The target was the Shewanella response regulator SirA, or a domain of it.

Target sequence: MTFIDLTAYRCPLALVKLKLALKGLDDMERAQISLADAGSRRDVPRFLTKAQYQIQELRNDEQMLVLAVVKTANA

Starting nanobody, numbered sequentially along the chain: QVQLVESGGGLVQAGGSLRLSCAASGFTSDFRLDAWFRRAPGKEREFVAAINSASGTTYYTDSVKGRFTISRDHAKNTVSLQMNSLRPEDTAVYYCARSPHGVRPPSEEEYDYWGQGTRVTVSA

Modelled complex:
Amino acid sequence: MTFIDLTAYRCPLALVKLKLALKGLDDMERAQISLADAGSRRDVPRFLTKAQYQIQELRNDEQMLVLAVVKTANA
Amino acid sequence: QVQLVESGGGLVQAGGSLRLSCAASGFTSDFRLDAWFRRAPGKEREFVAAINSASGTTYYTDSVKGRFTISRDHAKNTVSLQMNSLRPEDTAVYYCARSPHGVRPPSEEEYDYWGQGTRVTVSA
Repeated sequence: MTFIDLTAYRCPLALVKLKLALKGLDDMERAQISLADAGSRRDVPRFLTKAQYQIQELRNDEQMLVLAVVKTANA
Repeated sequence: QVQLVESGGGLVQAGGSLRLSCAASGFTSDFRLDAWFRRAPGKEREFVAAINSASGTTYYTDSVKGRFTISRDHAKNTVSLQMNSLRPEDTAVYYCARSPHGVRPPSEEEYDYWGQGTRVTVSA
């Protein structure tokens, strides 16, 4: 399990940093992603779904969204 | 001059407690991550704990959860690691590190600034 903390960033920069961090993941590796900005909290889950990551919400309140993600099969 | 200096290391018996401190000086901007890493004899340096300076969110490697607590004192510009229930396998040189922009708390490559380390020895 690794951690990706994006709470300091808004989109589009949050997505740029997320994509770079995700390139370092091996297949089936798990990561926990933390988000604070309303735009990022909307756009990051949409990106992850389109990129075929498995997503589980660990926390979703007014201060933070925390997602557990698993990198699934390519393509 | 930018500097991180660890203190508080020493010899302690298993089951004991120790508090490490990291004093930061010469920094002129806010930082996103403060962390502790450690290197045991004959092993690679590994992540221990991190704190996001803005949100206060903390991250711990599994082997120290429930025993170690990372905290930051903004007024004193220090980061501390309270280590309770110490075990012989916690014996290592402990390093503090800082990242102005990092997003991966456990990844050494995210950290631009490093202290020189403080030795912790936990005897049986």

Every binding outcome here came from a computed assessment of the interface in a predicted structure; nothing was measured.

The first variant carried Y59->E in CDR2 and was expected to reduce affinity. In the parent, Y59 lay against target F3 and D5 and hydrogen-bonded to D5. With glutamate, the model could not place the binder reliably. The edit removed an aromatic ring and probably brought a negative charge close to an aspartate, either of which could have been costly. Y59 stayed.

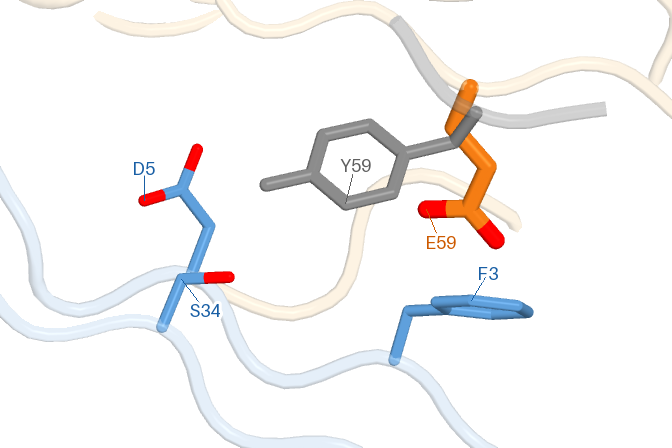
Y59->E beside target F3, D5 and S34, with the old side chain in gray, the new one in orange and target residues in blue. Each close-up shows one of several predicted models, with close polar atoms joined by dashes; the description keeps to bonds found in a majority of the models.

S55->G, also in CDR2, was expected to enhance affinity. The serine had only grazed target T7 and M64, and the glycine made no consistent contact, so the contacts did not explain the gain. Glycine may have let the loop adopt a more comfortable backbone conformation. This variant became the parent.

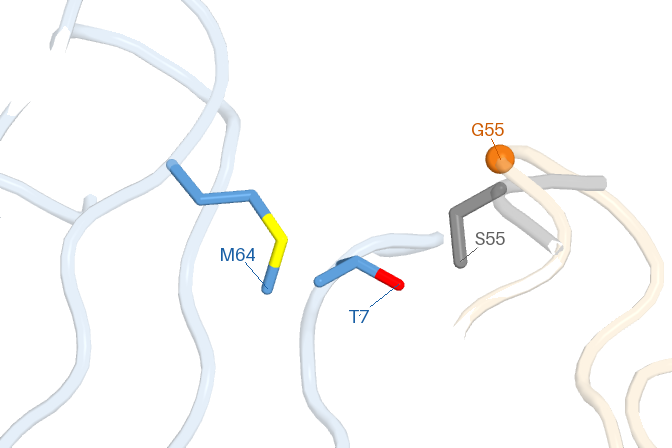
S55->G with target T7 and M64.

In CDR3, P105->V was expected to enhance affinity. The proline had rested on target F3 and D5. Valine kept the F3 packing and added a backbone-to-backbone hydrogen bond with that residue, while binder framework residue F47 also came against F3. Proline lacks a backbone NH, so replacing it probably allowed the loop to pair with the target strand. V105 was carried forward.

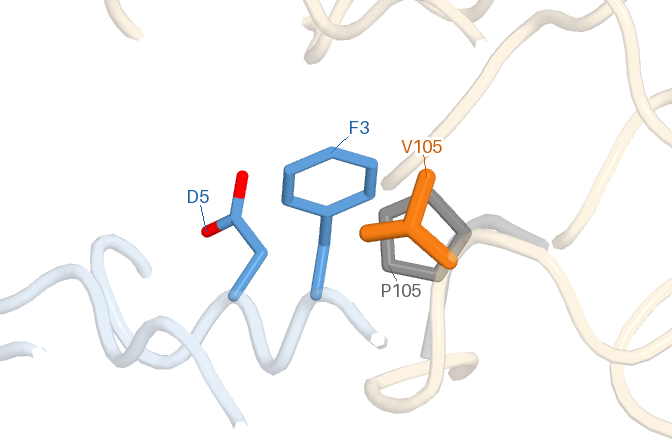
P105->V with target F3 and D5.

A large reduction in affinity was expected from R104->G in CDR3. The arginine had leaned on A21 in a target helix, and the glycine variant gave no dependable binding pose. Removing the side chain presumably gave up that packing, and it may also have loosened the stretch of loop that paired with the target strand. The parent was kept.

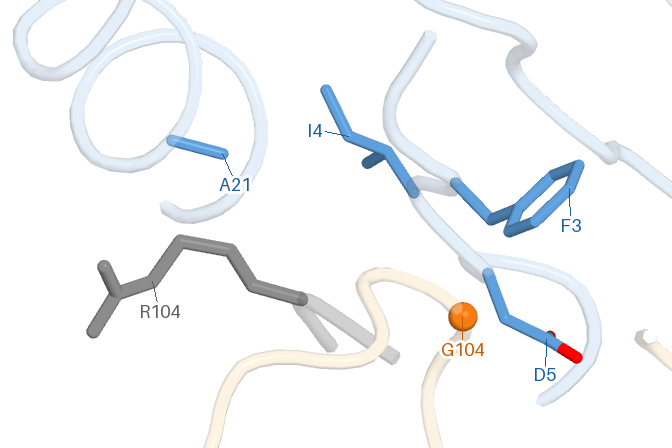
R104->G, with the variant laid onto the parent's pose, near target F3, I4, D5 and A21.

The next variant combined N52->Y in CDR2 with V103->F in CDR3 and was expected to reduce affinity sharply. N52 had hydrogen-bonded to target D5 and T7, which the tyrosine only brushed. F103 preserved the backbone bond with target D5, but its packing shifted from target I4, L6 and Y9 to L6, K17 and A21. Either the lost polar bonds or the bulkier CDR3 side chain could have been responsible, and neither edit was kept.

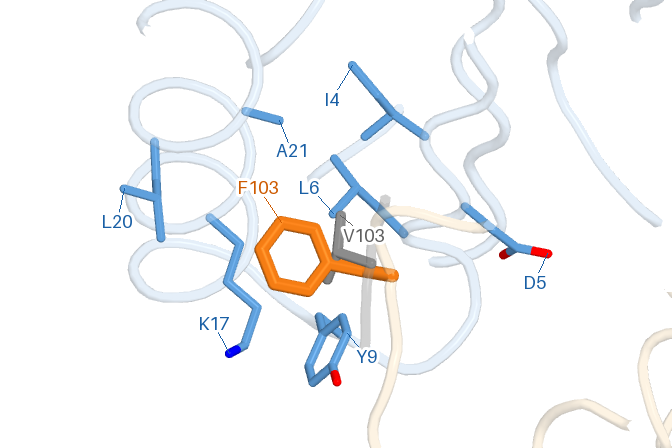
V103->F among target I4, D5, L6, Y9, K17, L20 and A21.

V103->I was expected to leave affinity about unchanged. Like valine, isoleucine made the backbone bond with target D5 and sat against target L6 and Y9, though it traded packing on I4 for D5 and K17. This largely nonpolar patch seemed to accept either branched aliphatic side chain, with no clear benefit from the extra carbon. V103 remained.

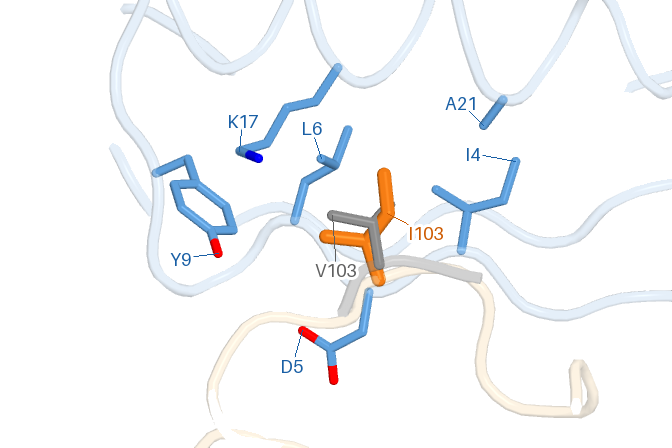
V103->I among target I4, D5, L6, Y9, K17 and A21.

Together, Y59->W and R104->F were expected to reduce affinity greatly. In the parent, Y59 covered target F3 and D5 and by now hydrogen-bonded to both D5 and S34, while R104 met target A21. The variant could not be positioned with confidence, so its contacts gave no way to divide the loss between the two new rings. Both edits were dropped.

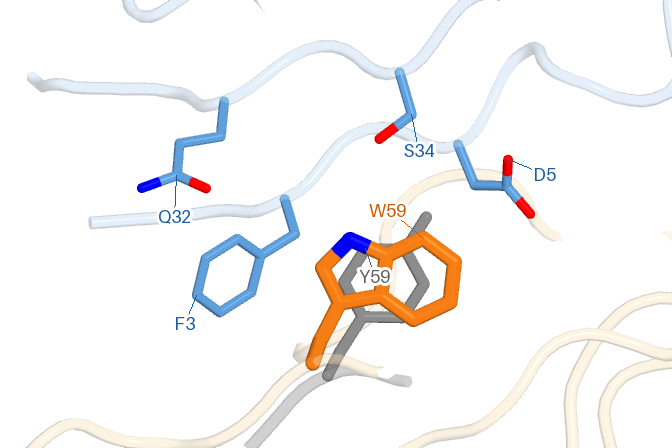
Y59->W with target F3, D5, Q32 and S34.

Y59->H was expected to reduce affinity by a wide margin. Histidine still lay against target F3 and D5 and kept a hydrogen bond to D5, but the bond to target S34 disappeared. The smaller ring probably could not match the reach of the tyrosine hydroxyl or offer as much packing surface. The parent kept its tyrosine.

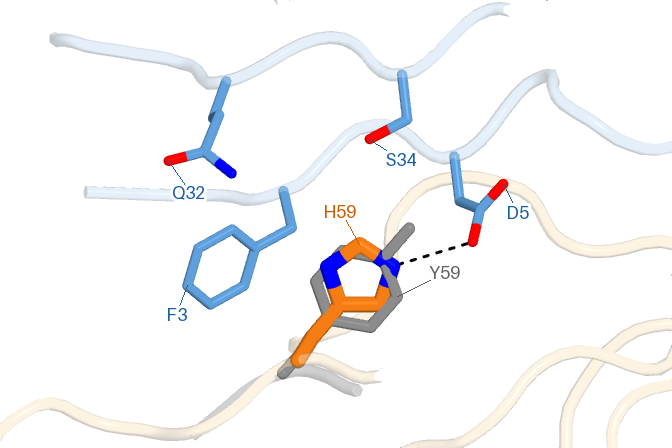
Y59->H with target F3, D5, Q32 and S34.

In CDR1, L33->Y was expected to reduce affinity substantially. Leucine had scarcely reached target D5, whereas tyrosine pressed against it and hydrogen-bonded to both its side chain and its backbone. These added contacts did not account for the loss. The larger residue may have crowded an aspartate already engaged by binder N52, Y59 and V103. L33 was retained.

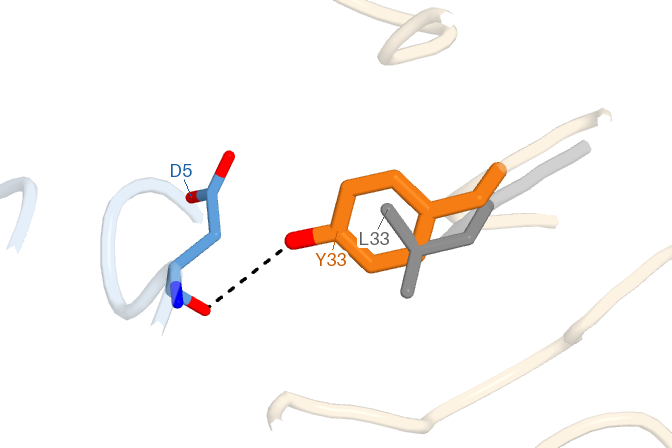
L33->Y beside target D5.

With N52->H, a steep reduction in affinity was expected. Asparagine had hydrogen-bonded to target D5 and T7; histidine held on to the T7 bond but merely rested against D5. As in the variant containing Y52, a ring at this position came with loss of the D5 bond, which suggested that the compact amide was better shaped to bridge the two polar residues. N52 stayed.

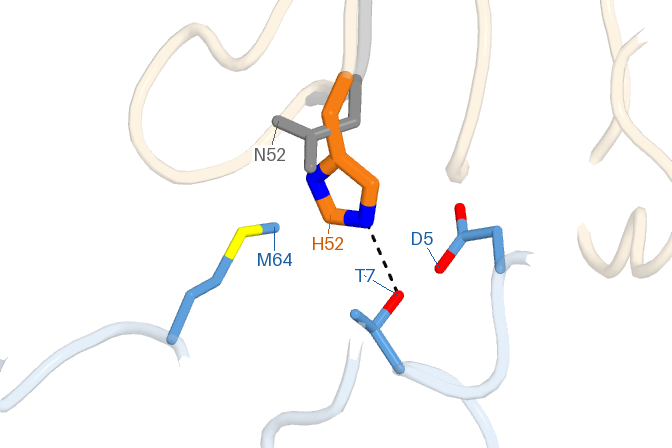
N52->H, with the parent laid onto the variant's pose, near target D5, T7 and M64.

R104->F, this time alone, was expected to reduce affinity strongly. The parent's contact with target A21 gave way to a complex too uncertain to interpret. A rigid, bulky ring may have fitted poorly next to the helix. This edit could have been enough to cause the loss seen when it accompanied Y59->W, so the tryptophan's own effect remained unknown. The parent was unchanged.

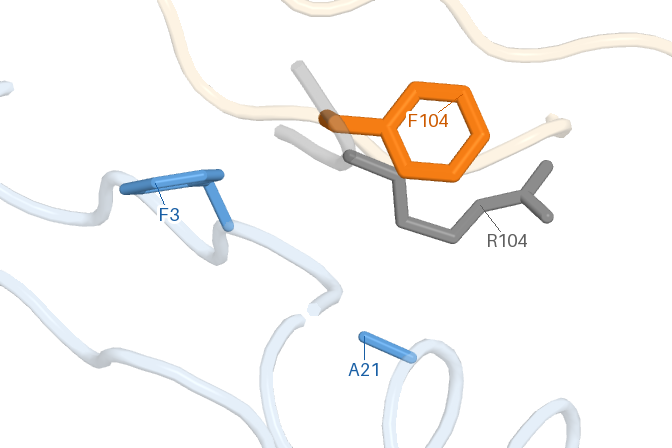
R104->F with target F3 and A21.

The V105->H variant was expected to reduce affinity severely. Valine had supplied both packing and a backbone hydrogen bond at target F3, and no trustworthy pose emerged with histidine. Since histidine also has a backbone NH, the likelier difficulty was its larger, more polar side chain beside the target's phenyl ring. V105 was kept.

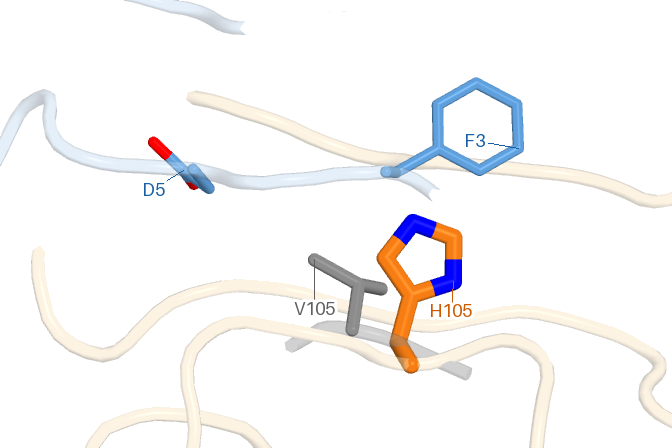
V105->H with target F3 and D5.

For G102->R in CDR3, the expectation was a large reduction in affinity. The glycine had made only glancing contact with target D5, yet the arginine variant had no well-defined placement on the target. Direct contacts therefore explained little. The loop may have needed glycine's small size or backbone freedom at this point, and the edit was discarded.

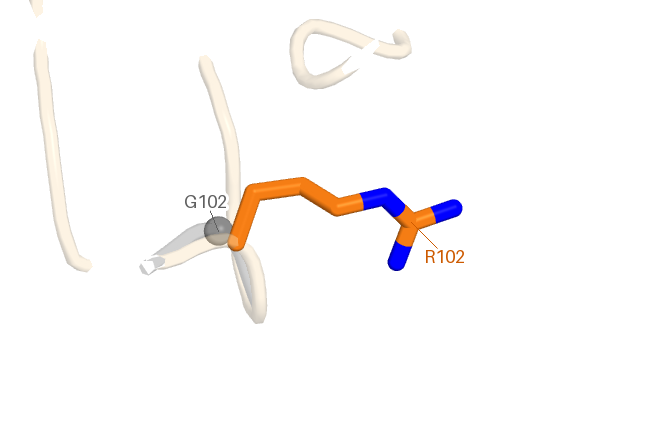
G102->R, with no target residue close enough to be drawn.

Further along CDR3, P106->N was expected to enhance affinity greatly. Proline had touched only target F3. Asparagine lay against target T2 and F3 and formed hydrogen bonds to the backbone of M1 and F3. A residue able to donate hydrogen bonds probably suited the exposed backbone there, extending the loop's hold toward the target's N-terminus. This variant became the parent.

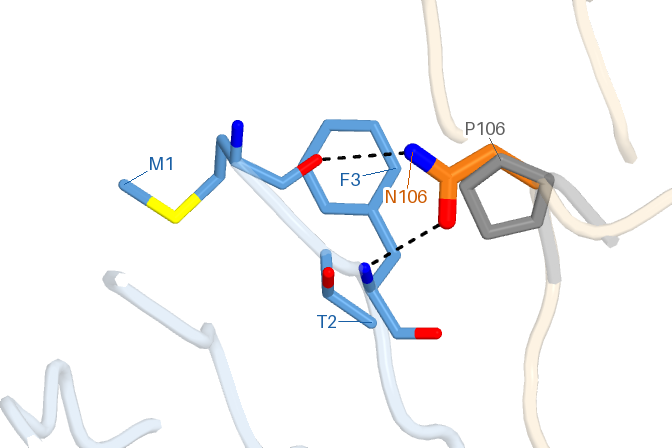
P106->N with target M1, T2 and F3.

Little change in affinity was expected from R32->S in CDR1. The arginine's packing against target A8 was lost and serine only skimmed target Y9, while binder V103 picked up packing on target I4 and D5. Those changes may have offset each other, or the arginine may have contributed little to begin with. The edit was not carried forward.

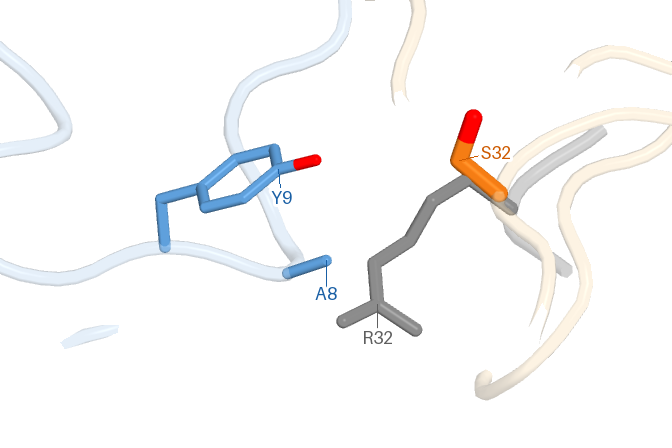
R32->S with target A8 and Y9.

Pairing R32->H with R104->V was expected to enhance affinity. H32 kept the contact with target A8 and added packing and a hydrogen bond at target D5. V104 met target A21 as arginine had, and binder V103 gained packing on target I4. The new D5 bond was a plausible source of the gain, as was a compact nonpolar side chain against alanine, but neither edit was tested alone. Both were kept.

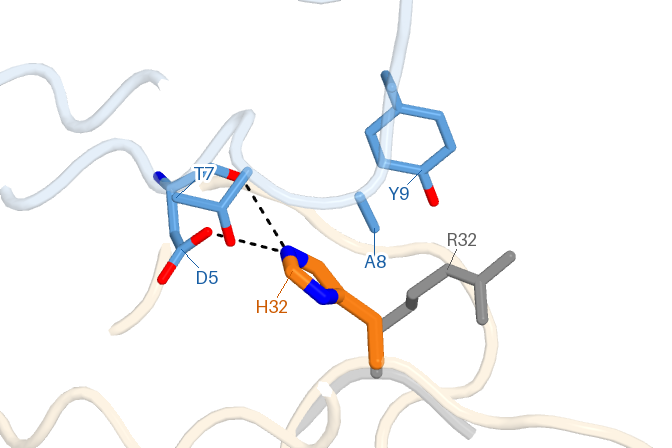
R32->H with target D5, T7, A8 and Y9.

That variant was the best overall. It differed from the start by R32->H, S55->G, R104->V, P105->V and P106->N, which together were expected to enhance affinity greatly, and its interface was predicted with confidence.

Final nanobody: QVQLVESGGGLVQAGGSLRLSCAASGFTSDFHLDAWFRRAPGKEREFVAAINSAGGTTYYTDSVKGRFTISRDHAKNTVSLQMNSLRPEDTAVYYCARSPHGVVVNSEEEYDYWGQGTRVTVSA

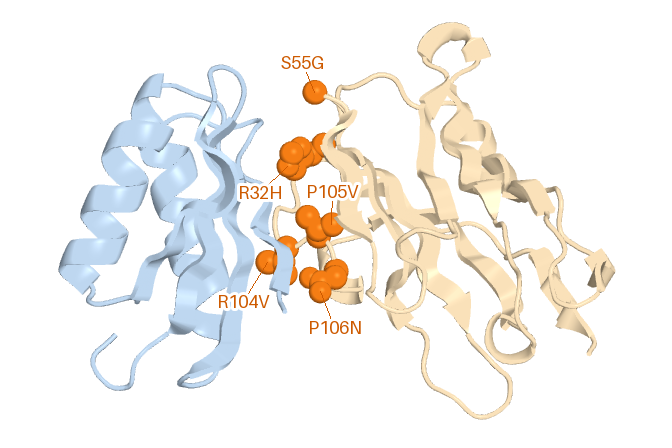
The whole final complex, with the target in pale blue, the binder in pale orange and the side chains that differ from the start as orange spheres.

The predictions favored a binder that ran CDR3 along the target's N-terminal segment, from M1 to Y9. Binder V103 and V105 paired backbone to backbone with target D5 and F3, flanked by hydrogen bonds from binder H101 to target Y9 and from binder N106 to the target backbone at M1 and F3. The preferred side chains in this loop were modest in size: glycine at 102, valine or isoleucine at 103, valine at 105 and an asparagine amide at 106. Position 104 could cover target A21 with arginine or, alongside H32, with valine.

Outside CDR3, the predictions favored hydrogen-bonding partners around target D5 and aromatic rings against target F3. Binder N52 bridged target D5 and T7, binder Y59 reached target D5 and S34 while sharing F3 with binder F47, and glycine was preferred to serine at 55. They disfavored glutamate or histidine at 59, rings at 33 and 52, arginine at 102, glycine or phenylalanine at 104, histidine at 105, and proline at 105 or 106, where the target backbone offered hydrogen bonds.